The target is a DUF6883 domain-containing protein from Chloroflexota; the sequence may cover just one domain. Its site spans helices, strands and loops, mixing charged side chains with aromatic and aliphatic ones.

Target: MRIIGEVVIPPDKLSRYLLVWRPKSDKSQFLAQAGFTTQNTTDLDRALRRLVIENDAIPDRRDEYGQFVQIEGLLTGPSATLHVVIVWIRPANDARFRFVTLKPAR

Starting nanobody: QVQLVETGGGLVQPGGSLKLSCAASGSIDEDYFRGWYRQAPGKQRELVATMYDGDPARSEDSVKGRFTISRDNAKNTVYLQMNSLKPEDTAVYYCNARHFLNPSDNYWGQGTQVTVSS

Structure prediction before any mutation:
């Protein structure tokens, strides 16, 4: 299916989770390969939103938190393109999909 | 080993407030949903509030506007502020941590009793 309408990408997910180095399951070094840093978080926001527009969402599990979907596609940054899977959830009481996390595609 | 510890339960009068704490240790990090559930005697455990990163918690309709979930990442602790407490809020309250990607990576605290009674 294709996600229609606005998605929710909390700014703190970009600036304090994805782009900050972590000792376990770090995303920041992977994203830096495409030129995403804390200095250009709006570039990452736009790239994530473009990926949603350009690719189908594949339904995943549903539980008391909501409906999960995955979107696989290309995340184009300032200096390179990454192949990623983005995880989204539609909470039970919200029509909008919310960003959860991303990982490298296999 | 992963451990979740709830504190802050107790006896309170109707209309009162309590703040529950859930400290996490081990490998619980920012890759986990954090939430609060409760179980009253003879009832099934129900979701009360969940933490979605970057936004206020989602609360069940029965507690909406009265309960607020929050976090202190430096202490790896989530809180449940419970205001305007009612007798029907009496339950054991459990905190939960559940991995974004791996549903079997799901942890529960031991629970803390909240009793709302005159």
């Amino acid at each position: 299916m294709r996600i229609i309408g606005e998605v929710v990408i909390p700014p703190d997910k970009l600036s304090r989770y994805l782009l900050v180095w972590r000792p376990k399951s770090d995303k920041s070094q992977f994203l830096a390969q495409a030129g995403f840093t804390t200095q250009n978080t709006t570039d990452l926001d736009r790239a994530l939103r473009r990926l949603v527009i350009e690719n189908d969402a594949i339904p995943d599990r549903r539980d008391e938190y909501g409906q999960f979907v995955q979107i696989e596609g290309l995340l184009t940054g300032p200096s390179a393109t990454l192949h990623v899977v983005i995880v989204w959830i539609r909470p039970a009481n919200d029509a909008r999909f919310r960003f959860v996390t991303l990982k490298p595609a296999r | 080993q992963v451990q979740l510890v709830e504190t802050g339960g107790g006896l309170v009068q109707p209309g009162g407030s309590l703040k529950l704490s859930c400290a996490a240790s081990g490998s619980i990090d920012e890759d986990y949903f954090r939430g609060w559930y409760r179980q009253a005697p003879g009832k099934q455990r129900e979701l009360v509030a969940t933490m979605y990163d970057g936004d206020p918690a989602r609360s069940e309709d029965s507690v909406k506007g009265r309960f607020t979930i929050s976090r202190d990442n430096a202490k790896n602790t989530v809180y449940l502020q419970m205001n305007s407490l009612k007798p029907e809020d009496t339950a054991v309250y459990y905190c939960n941590a559940r991995h974004f990607l791996n549903p079997s990576d799901n942890y529960w605290g031991q629970g803390t009793q909240v009793t709302v009674s005159s």

Numbering runs sequentially along each chain, and every mutation is in the binder, whose binding loops are CDR1, CDR2 and CDR3. Nothing here was made or tested; structures and outcomes alike are predictions. Each round is compared with the parent, the best design so far.

What do p.Asp53Gln in CDR2 and p.Phe100Ile in CDR3 do?

Result: Predicted binding is weaker. Gln53 replaces a salt bridge to target Lys13 with a backbone hydrogen bond, while Ile100 still rests against target Val100 and Thr101. The lost charge pair or smaller side chain may contribute.

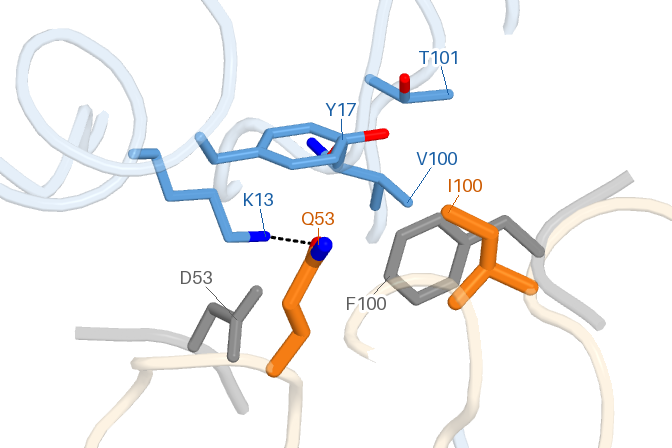
Mutations p.Asp53Gln and p.Phe100Ile, old side chains gray and new orange, with target Lys13, Tyr17, Val100 and Thr101 in blue. These views use one predicted model apiece and draw its polar contacts as dashes; the text follows the consensus of the predictions, so the two can differ.

How do p.Tyr52Trp in CDR2 and p.Arg98Trp in CDR3 fare?

Result: The variant scores far below the parent and cannot be placed reliably. In the parent, binder Tyr52 lies against target Ile89 and Pro91, and binder Arg98 pairs with target Asp63 and Glu64. Tryptophan cannot form those salt bridges and may crowd either position.

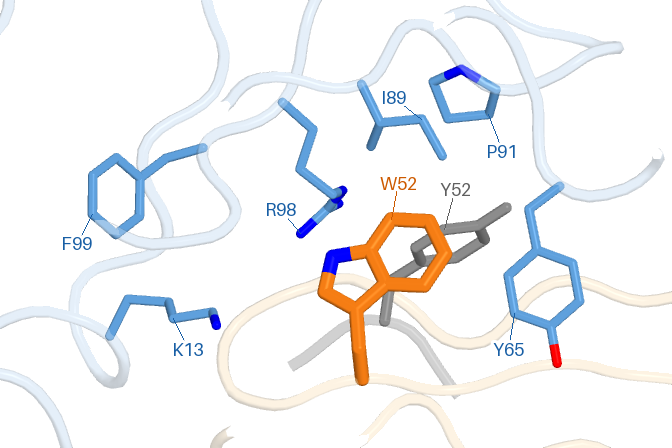
Mutation p.Tyr52Trp, overlaid on the parent's pose, with target Tyr65, Ile89 and Pro91.

What follows from p.Asp31Asn and p.Phe33Tyr in CDR1?

Result: A large predicted loss, with no dependable binding geometry. Asn31 lacks the charge that pairs with target Arg22, and Tyr33 adds a hydroxyl where phenylalanine meets target Tyr65, Phe68 and Val100. Either could be costly.

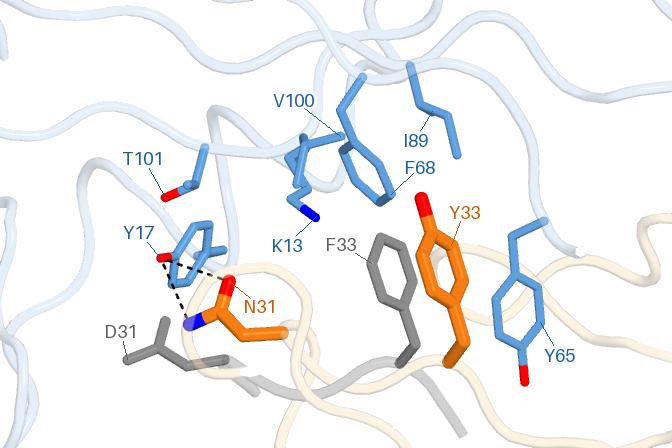
Mutations p.Asp31Asn and p.Phe33Tyr with target Tyr17, Tyr65, Phe68 and Val100.

What if p.Asp31Asn and p.Phe33Tyr come with p.Glu30Lys in CDR1 and p.Pro103Ser in CDR3?

Result: Predicted binding is again much weaker, and the placement uncertain. Lys30 puts a positive charge where glutamate pairs with target Arg22, inviting repulsion, and Ser103 replaces a proline that leans on target Arg61.

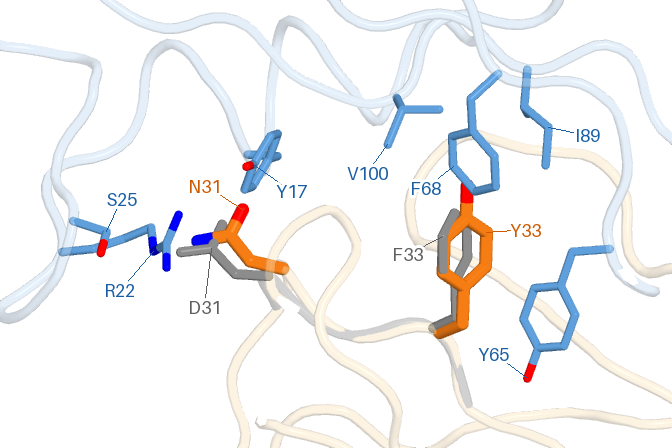
Mutations p.Asp31Asn and p.Phe33Tyr, overlaid on the parent's pose, with target Arg22, Tyr65 and Phe68.

What comes of p.Glu30Phe, p.Phe33Lys, p.Tyr52Val and p.Asn96Phe, across all three loops?

Result: The variant comes out far behind in the prediction. Phe30 forfeits the salt bridge to target Arg22. Lys33 pairs with target Asp63 but leaves target Phe68 and Val100, while Val52 and Phe96 lose hydrogen bonds to target Tyr65. The new contacts apparently cannot compensate.

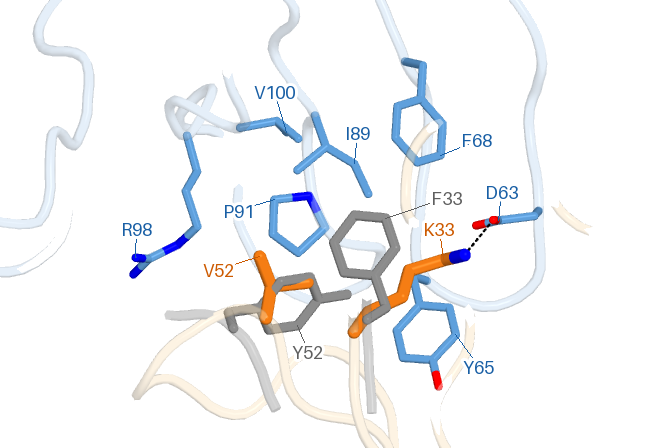
Mutations p.Tyr52Val and p.Phe33Lys with target Asp63, Tyr65, Phe68 and Ile89.

How do the charge reversals p.Asp29Arg in CDR1 and p.Arg58Glu in CDR2 compare?

Result: They score below the parent. Arg29 loses salt bridges to target Arg22 and Lys24, and nearby binder Asp31 loses its hydrogen bonds. Position 58 only grazes the target either way, so the CDR1 reversal seems the likelier cause.

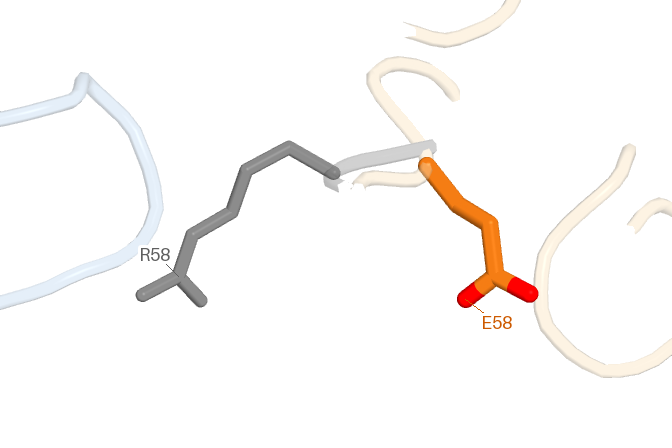
Mutation p.Arg58Glu, with the parent overlaid on the new pose and no target residue near enough to draw.

What happens with p.Ser27Val, p.Asp29Val and p.Asp31Ser in CDR1, plus p.Gly54Lys in CDR2?

Result: Predicted binding is greatly reduced. The mutated CDR1 positions lose all steady contact, including salt bridges to target Arg22 and Lys24. Lys54 pairs with target Asp12 but approaches positively charged target Arg16, probably a poor exchange.

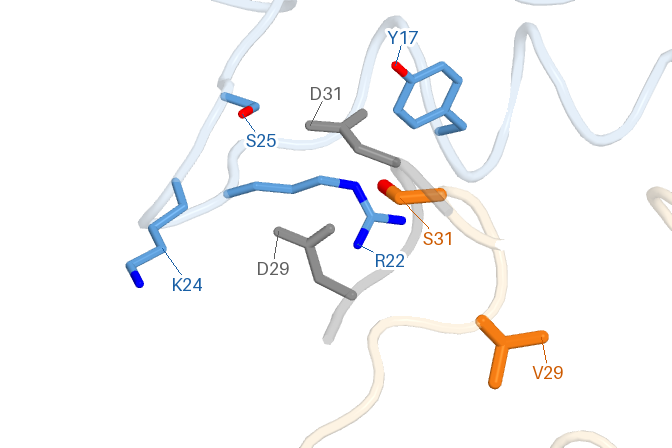
Mutations p.Asp31Ser and p.Asp29Val with target Tyr17, Arg22, Lys24 and Ser25.

Where do p.Asp31Asn, p.Asp55Gln, p.Arg98Lys and p.Phe100Asn, spread over the three loops, leave the design?

Result: Far behind in the prediction, and in a shifted pose. Asn31 loses the salt bridge to target Arg22, and Asn100 no longer covers target Thr101. Lys98 retains the pairing with target Asp63 and Glu64 and Gln55 stays peripheral, so those two seem less responsible.

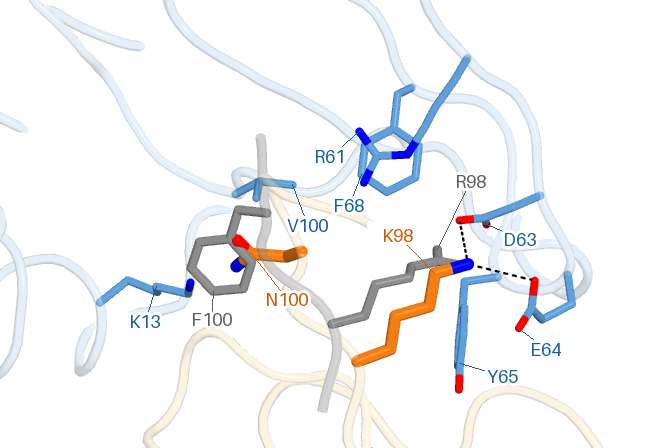
Mutations p.Phe100Asn and p.Arg98Lys with target Arg61, Asp63, Glu64 and Val100.

What is the effect of p.Phe33Gly in CDR1 with p.Leu101Ile in CDR3?

Result: The predicted loss is large. Glycine removes the ring nestled against target Tyr65, Phe68 and Val100, and the binder shifts. Ile101 adds contact with target Val87 and Lys103, suggesting that the missing ring is the main problem.

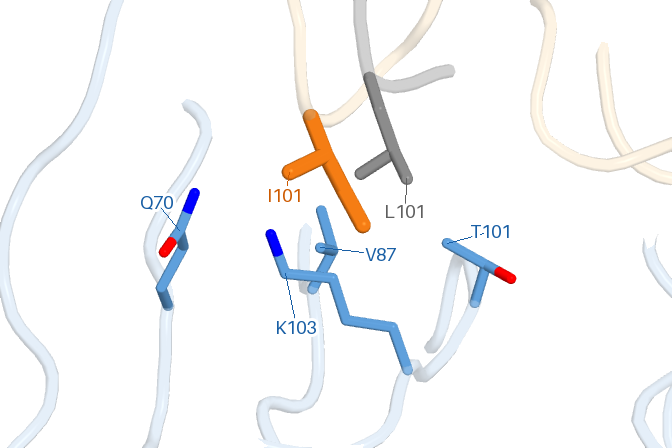
Mutation p.Leu101Ile with target Gln70, Val87, Thr101 and Lys103.

What about p.Ser59Ile in CDR2 with p.Leu101Val in CDR3?

Result: Predicted binding is essentially unchanged, and the parent stays. Position 59 only brushes target Asn93 before and after. The shorter Val101 loosens contact with target Thr101, which suggests that this packing contributes little.

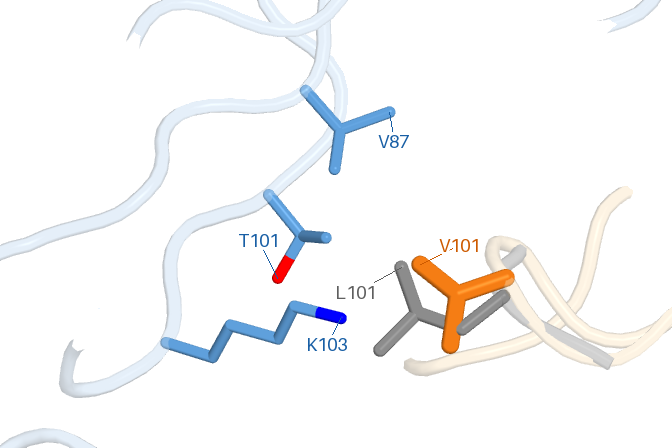
Mutation p.Leu101Val with target Val87, Thr101 and Lys103.

How does the design respond to p.Gly54Lys and p.Arg58Lys in CDR2?

Result: It scores about level with the parent, which is retained. Lys54 meets target Asp12 and Lys58 pairs with target Asp94, but they approach target Arg16 and Arg96, respectively. Salt bridges to target Lys13 and Glu64 also disappear, so gains and losses may cancel.

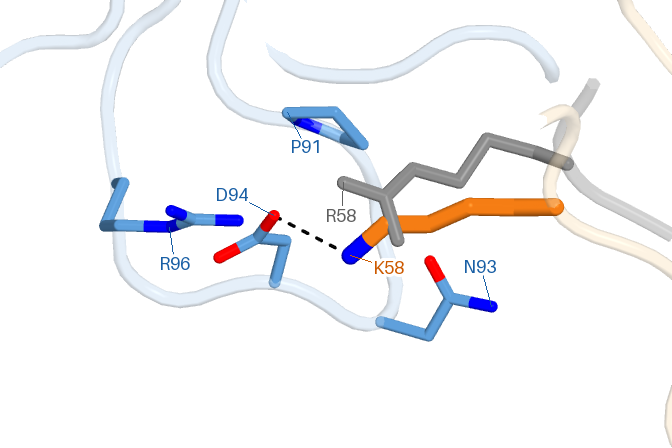
Mutation p.Arg58Lys with target Pro91, Asn93, Asp94 and Arg96.

What does a round of p.Glu30Gln, p.Asp53Val, p.Asp55Glu and p.Phe100Gln, touching every CDR, produce?

Result: A predicted loss. Gln30 and Val53 give up salt bridges to target Arg22 and Lys13. That may outweigh Glu55's new pairing with target Arg98 and Gln100's hydrogen bond to target Tyr17.

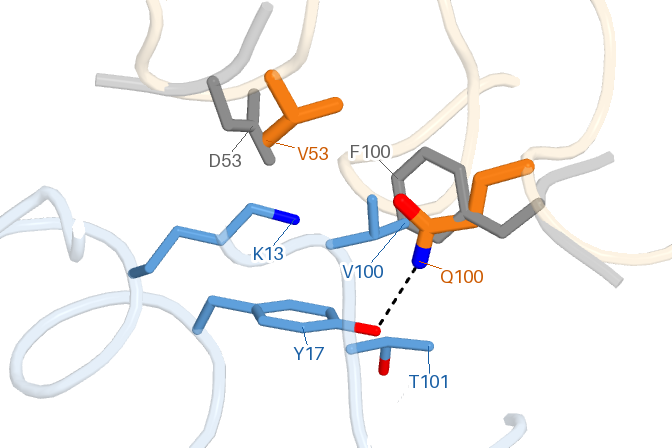
Mutations p.Phe100Gln and p.Asp53Val with target Lys13, Tyr17, Val100 and Thr101.

How do p.Tyr52Leu and p.Asp53Tyr, neighbours in CDR2, perform?

Result: Predicted binding is about the same, and neither is kept. Leu52 touches target Tyr65 but leaves target Ile89, Pro91 and Arg98. Tyr53 trades the salt bridge to target Lys13 for packing against target Tyr17. The contacts do not readily explain why so little changes.

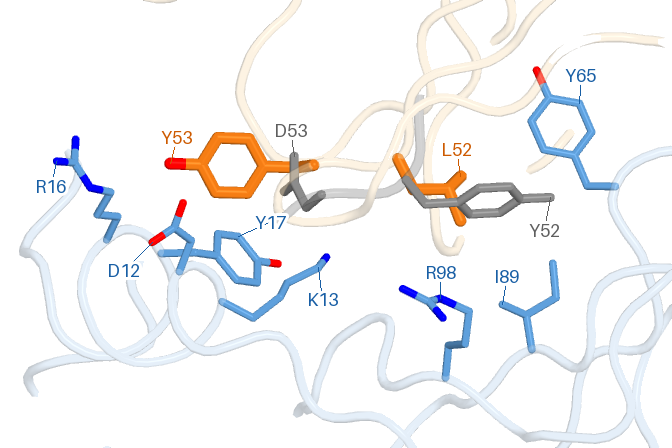
Mutations p.Asp53Tyr and p.Tyr52Leu with target Lys13, Tyr17, Tyr65 and Ile89.

What do p.Tyr52Phe and p.Arg58Leu in CDR2 bring?

Result: Predicted binding is improved, and this variant becomes the parent. Phe52 loses the hydrogen bond to the backbone of target Tyr65 but keeps the ring's packing. Leu58 settles against target Tyr65 and Asn93, where arginine made little contact. Binder Thr50 replaces binder Asn96 in hydrogen bonding to that tyrosine. Better nonpolar cover around it is a plausible reason, though neither mutation is isolated.

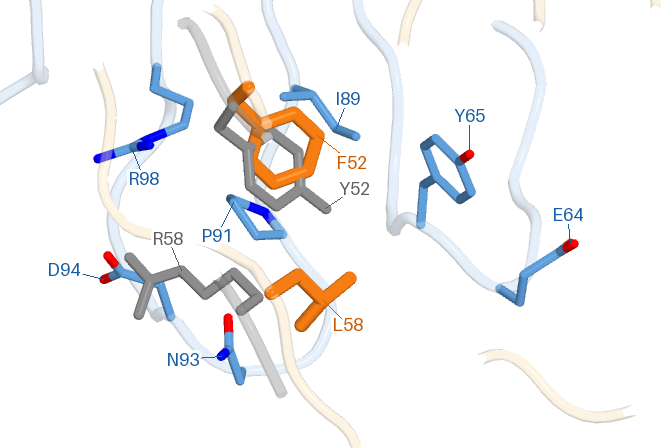
Mutations p.Tyr52Phe and p.Arg58Leu with target Tyr65, Ile89, Pro91 and Asn93.

What happens when this parent takes p.Asp53Trp and p.Asp55Leu in CDR2?

Result: Predicted binding is far weaker. In this parent, the aspartates pair with target Lys13 and Arg98. Their replacements find nonpolar contacts, but both salt bridges go, the binder moves, and its Phe33 leaves target Val100. Added bulk and lost charge may both matter.

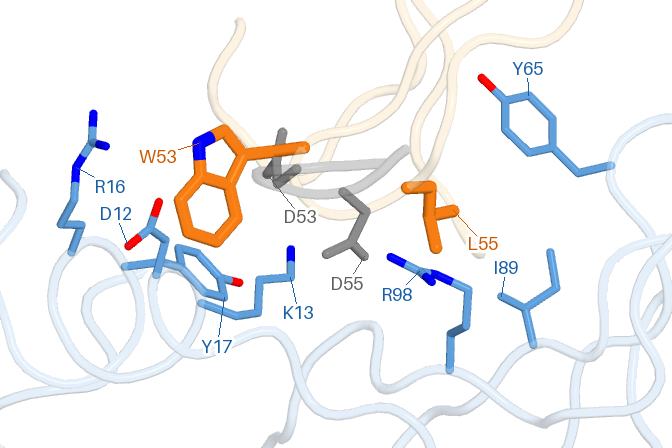
Mutations p.Asp53Trp and p.Asp55Leu with target Lys13, Tyr17, Ile89 and Arg98.

How do p.Glu30Asp in CDR1, p.Ala57Thr in CDR2, and p.Phe100Tyr and p.Leu101Glu in CDR3 fare?

Result: They come out ahead in the prediction and are carried forward. Glu101 exchanges leucine's packing for a salt bridge to target Lys103 and a backbone hydrogen bond to target Arg61. Asp30 keeps the pairing with target Arg22, although binder Asp29 loses its own. Tyr100 lies against target Val87 and Thr101, and Thr57 stays peripheral. The new charge pair may help, but credit belongs to the set.

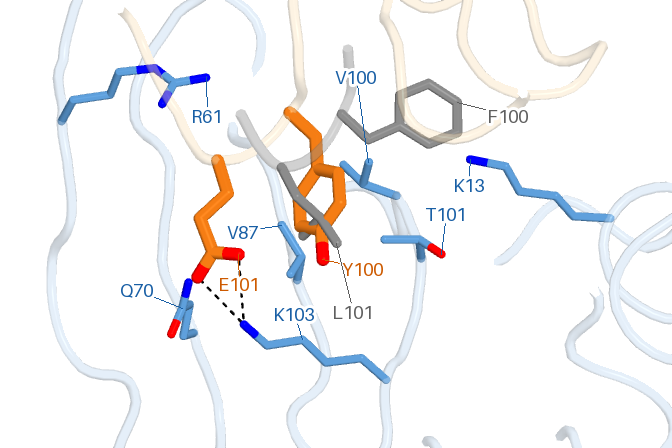
Mutations p.Phe100Tyr and p.Leu101Glu with target Arg61, Val87, Thr101 and Lys103.

The best design overall carries p.Glu30Asp, p.Tyr52Phe, p.Ala57Thr, p.Arg58Leu, p.Phe100Tyr and p.Leu101Glu. Its predicted binding is stronger than the starting design's, and its interface is confidently modelled.

Final sequence: QVQLVETGGGLVQPGGSLKLSCAASGSIDDDYFRGWYRQAPGKQRELVATMFDGDPTLSEDSVKGRFTISRDNAKNTVYLQMNSLKPEDTAVYYCNARHYENPSDNYWGQGTQVTVSS

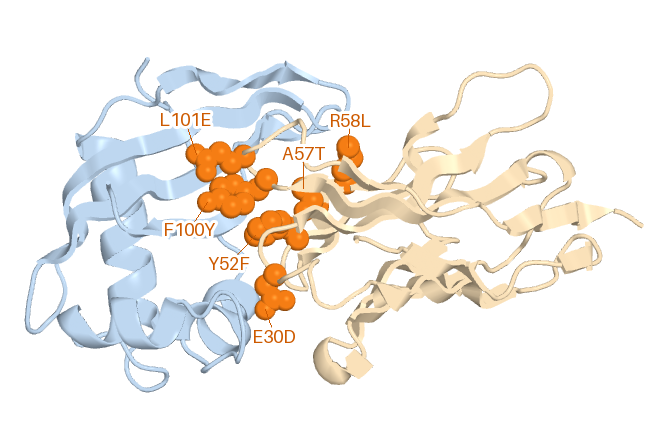
The whole final complex, target pale blue and binder pale orange, with side chains that differ from the start as orange spheres.

The predictions favor a binder with a nonpolar centre and a largely acidic rim. At the centre, they favor Phe33 against target Tyr65, Phe68 and Val100, with binder Leu47, Thr50 and Leu58 around that tyrosine. Rings suit binder positions 52 and 100, although Leu52 is tolerated alongside Tyr53, and the final model places Phe52 against target Val100 and Thr101.

At the rim of that model, binder Asp29 meets target Lys24, Asp30 and Asp53 pair with target Arg22, Asp31 with target Lys27, Asp55 with target Arg98, and Glu101 with target Lys103. Partners vary between models, so matching charge seems a safer guide than any exact pair. Binder position 98 is the exception, where a positive side chain suits target Asp63.

The predictions disfavor neutralizing or reversing the CDR1 acids, replacing binder Phe33, and putting tryptophan at binder positions 52, 53 or 98. Each warning is an inference from mutations made in combination.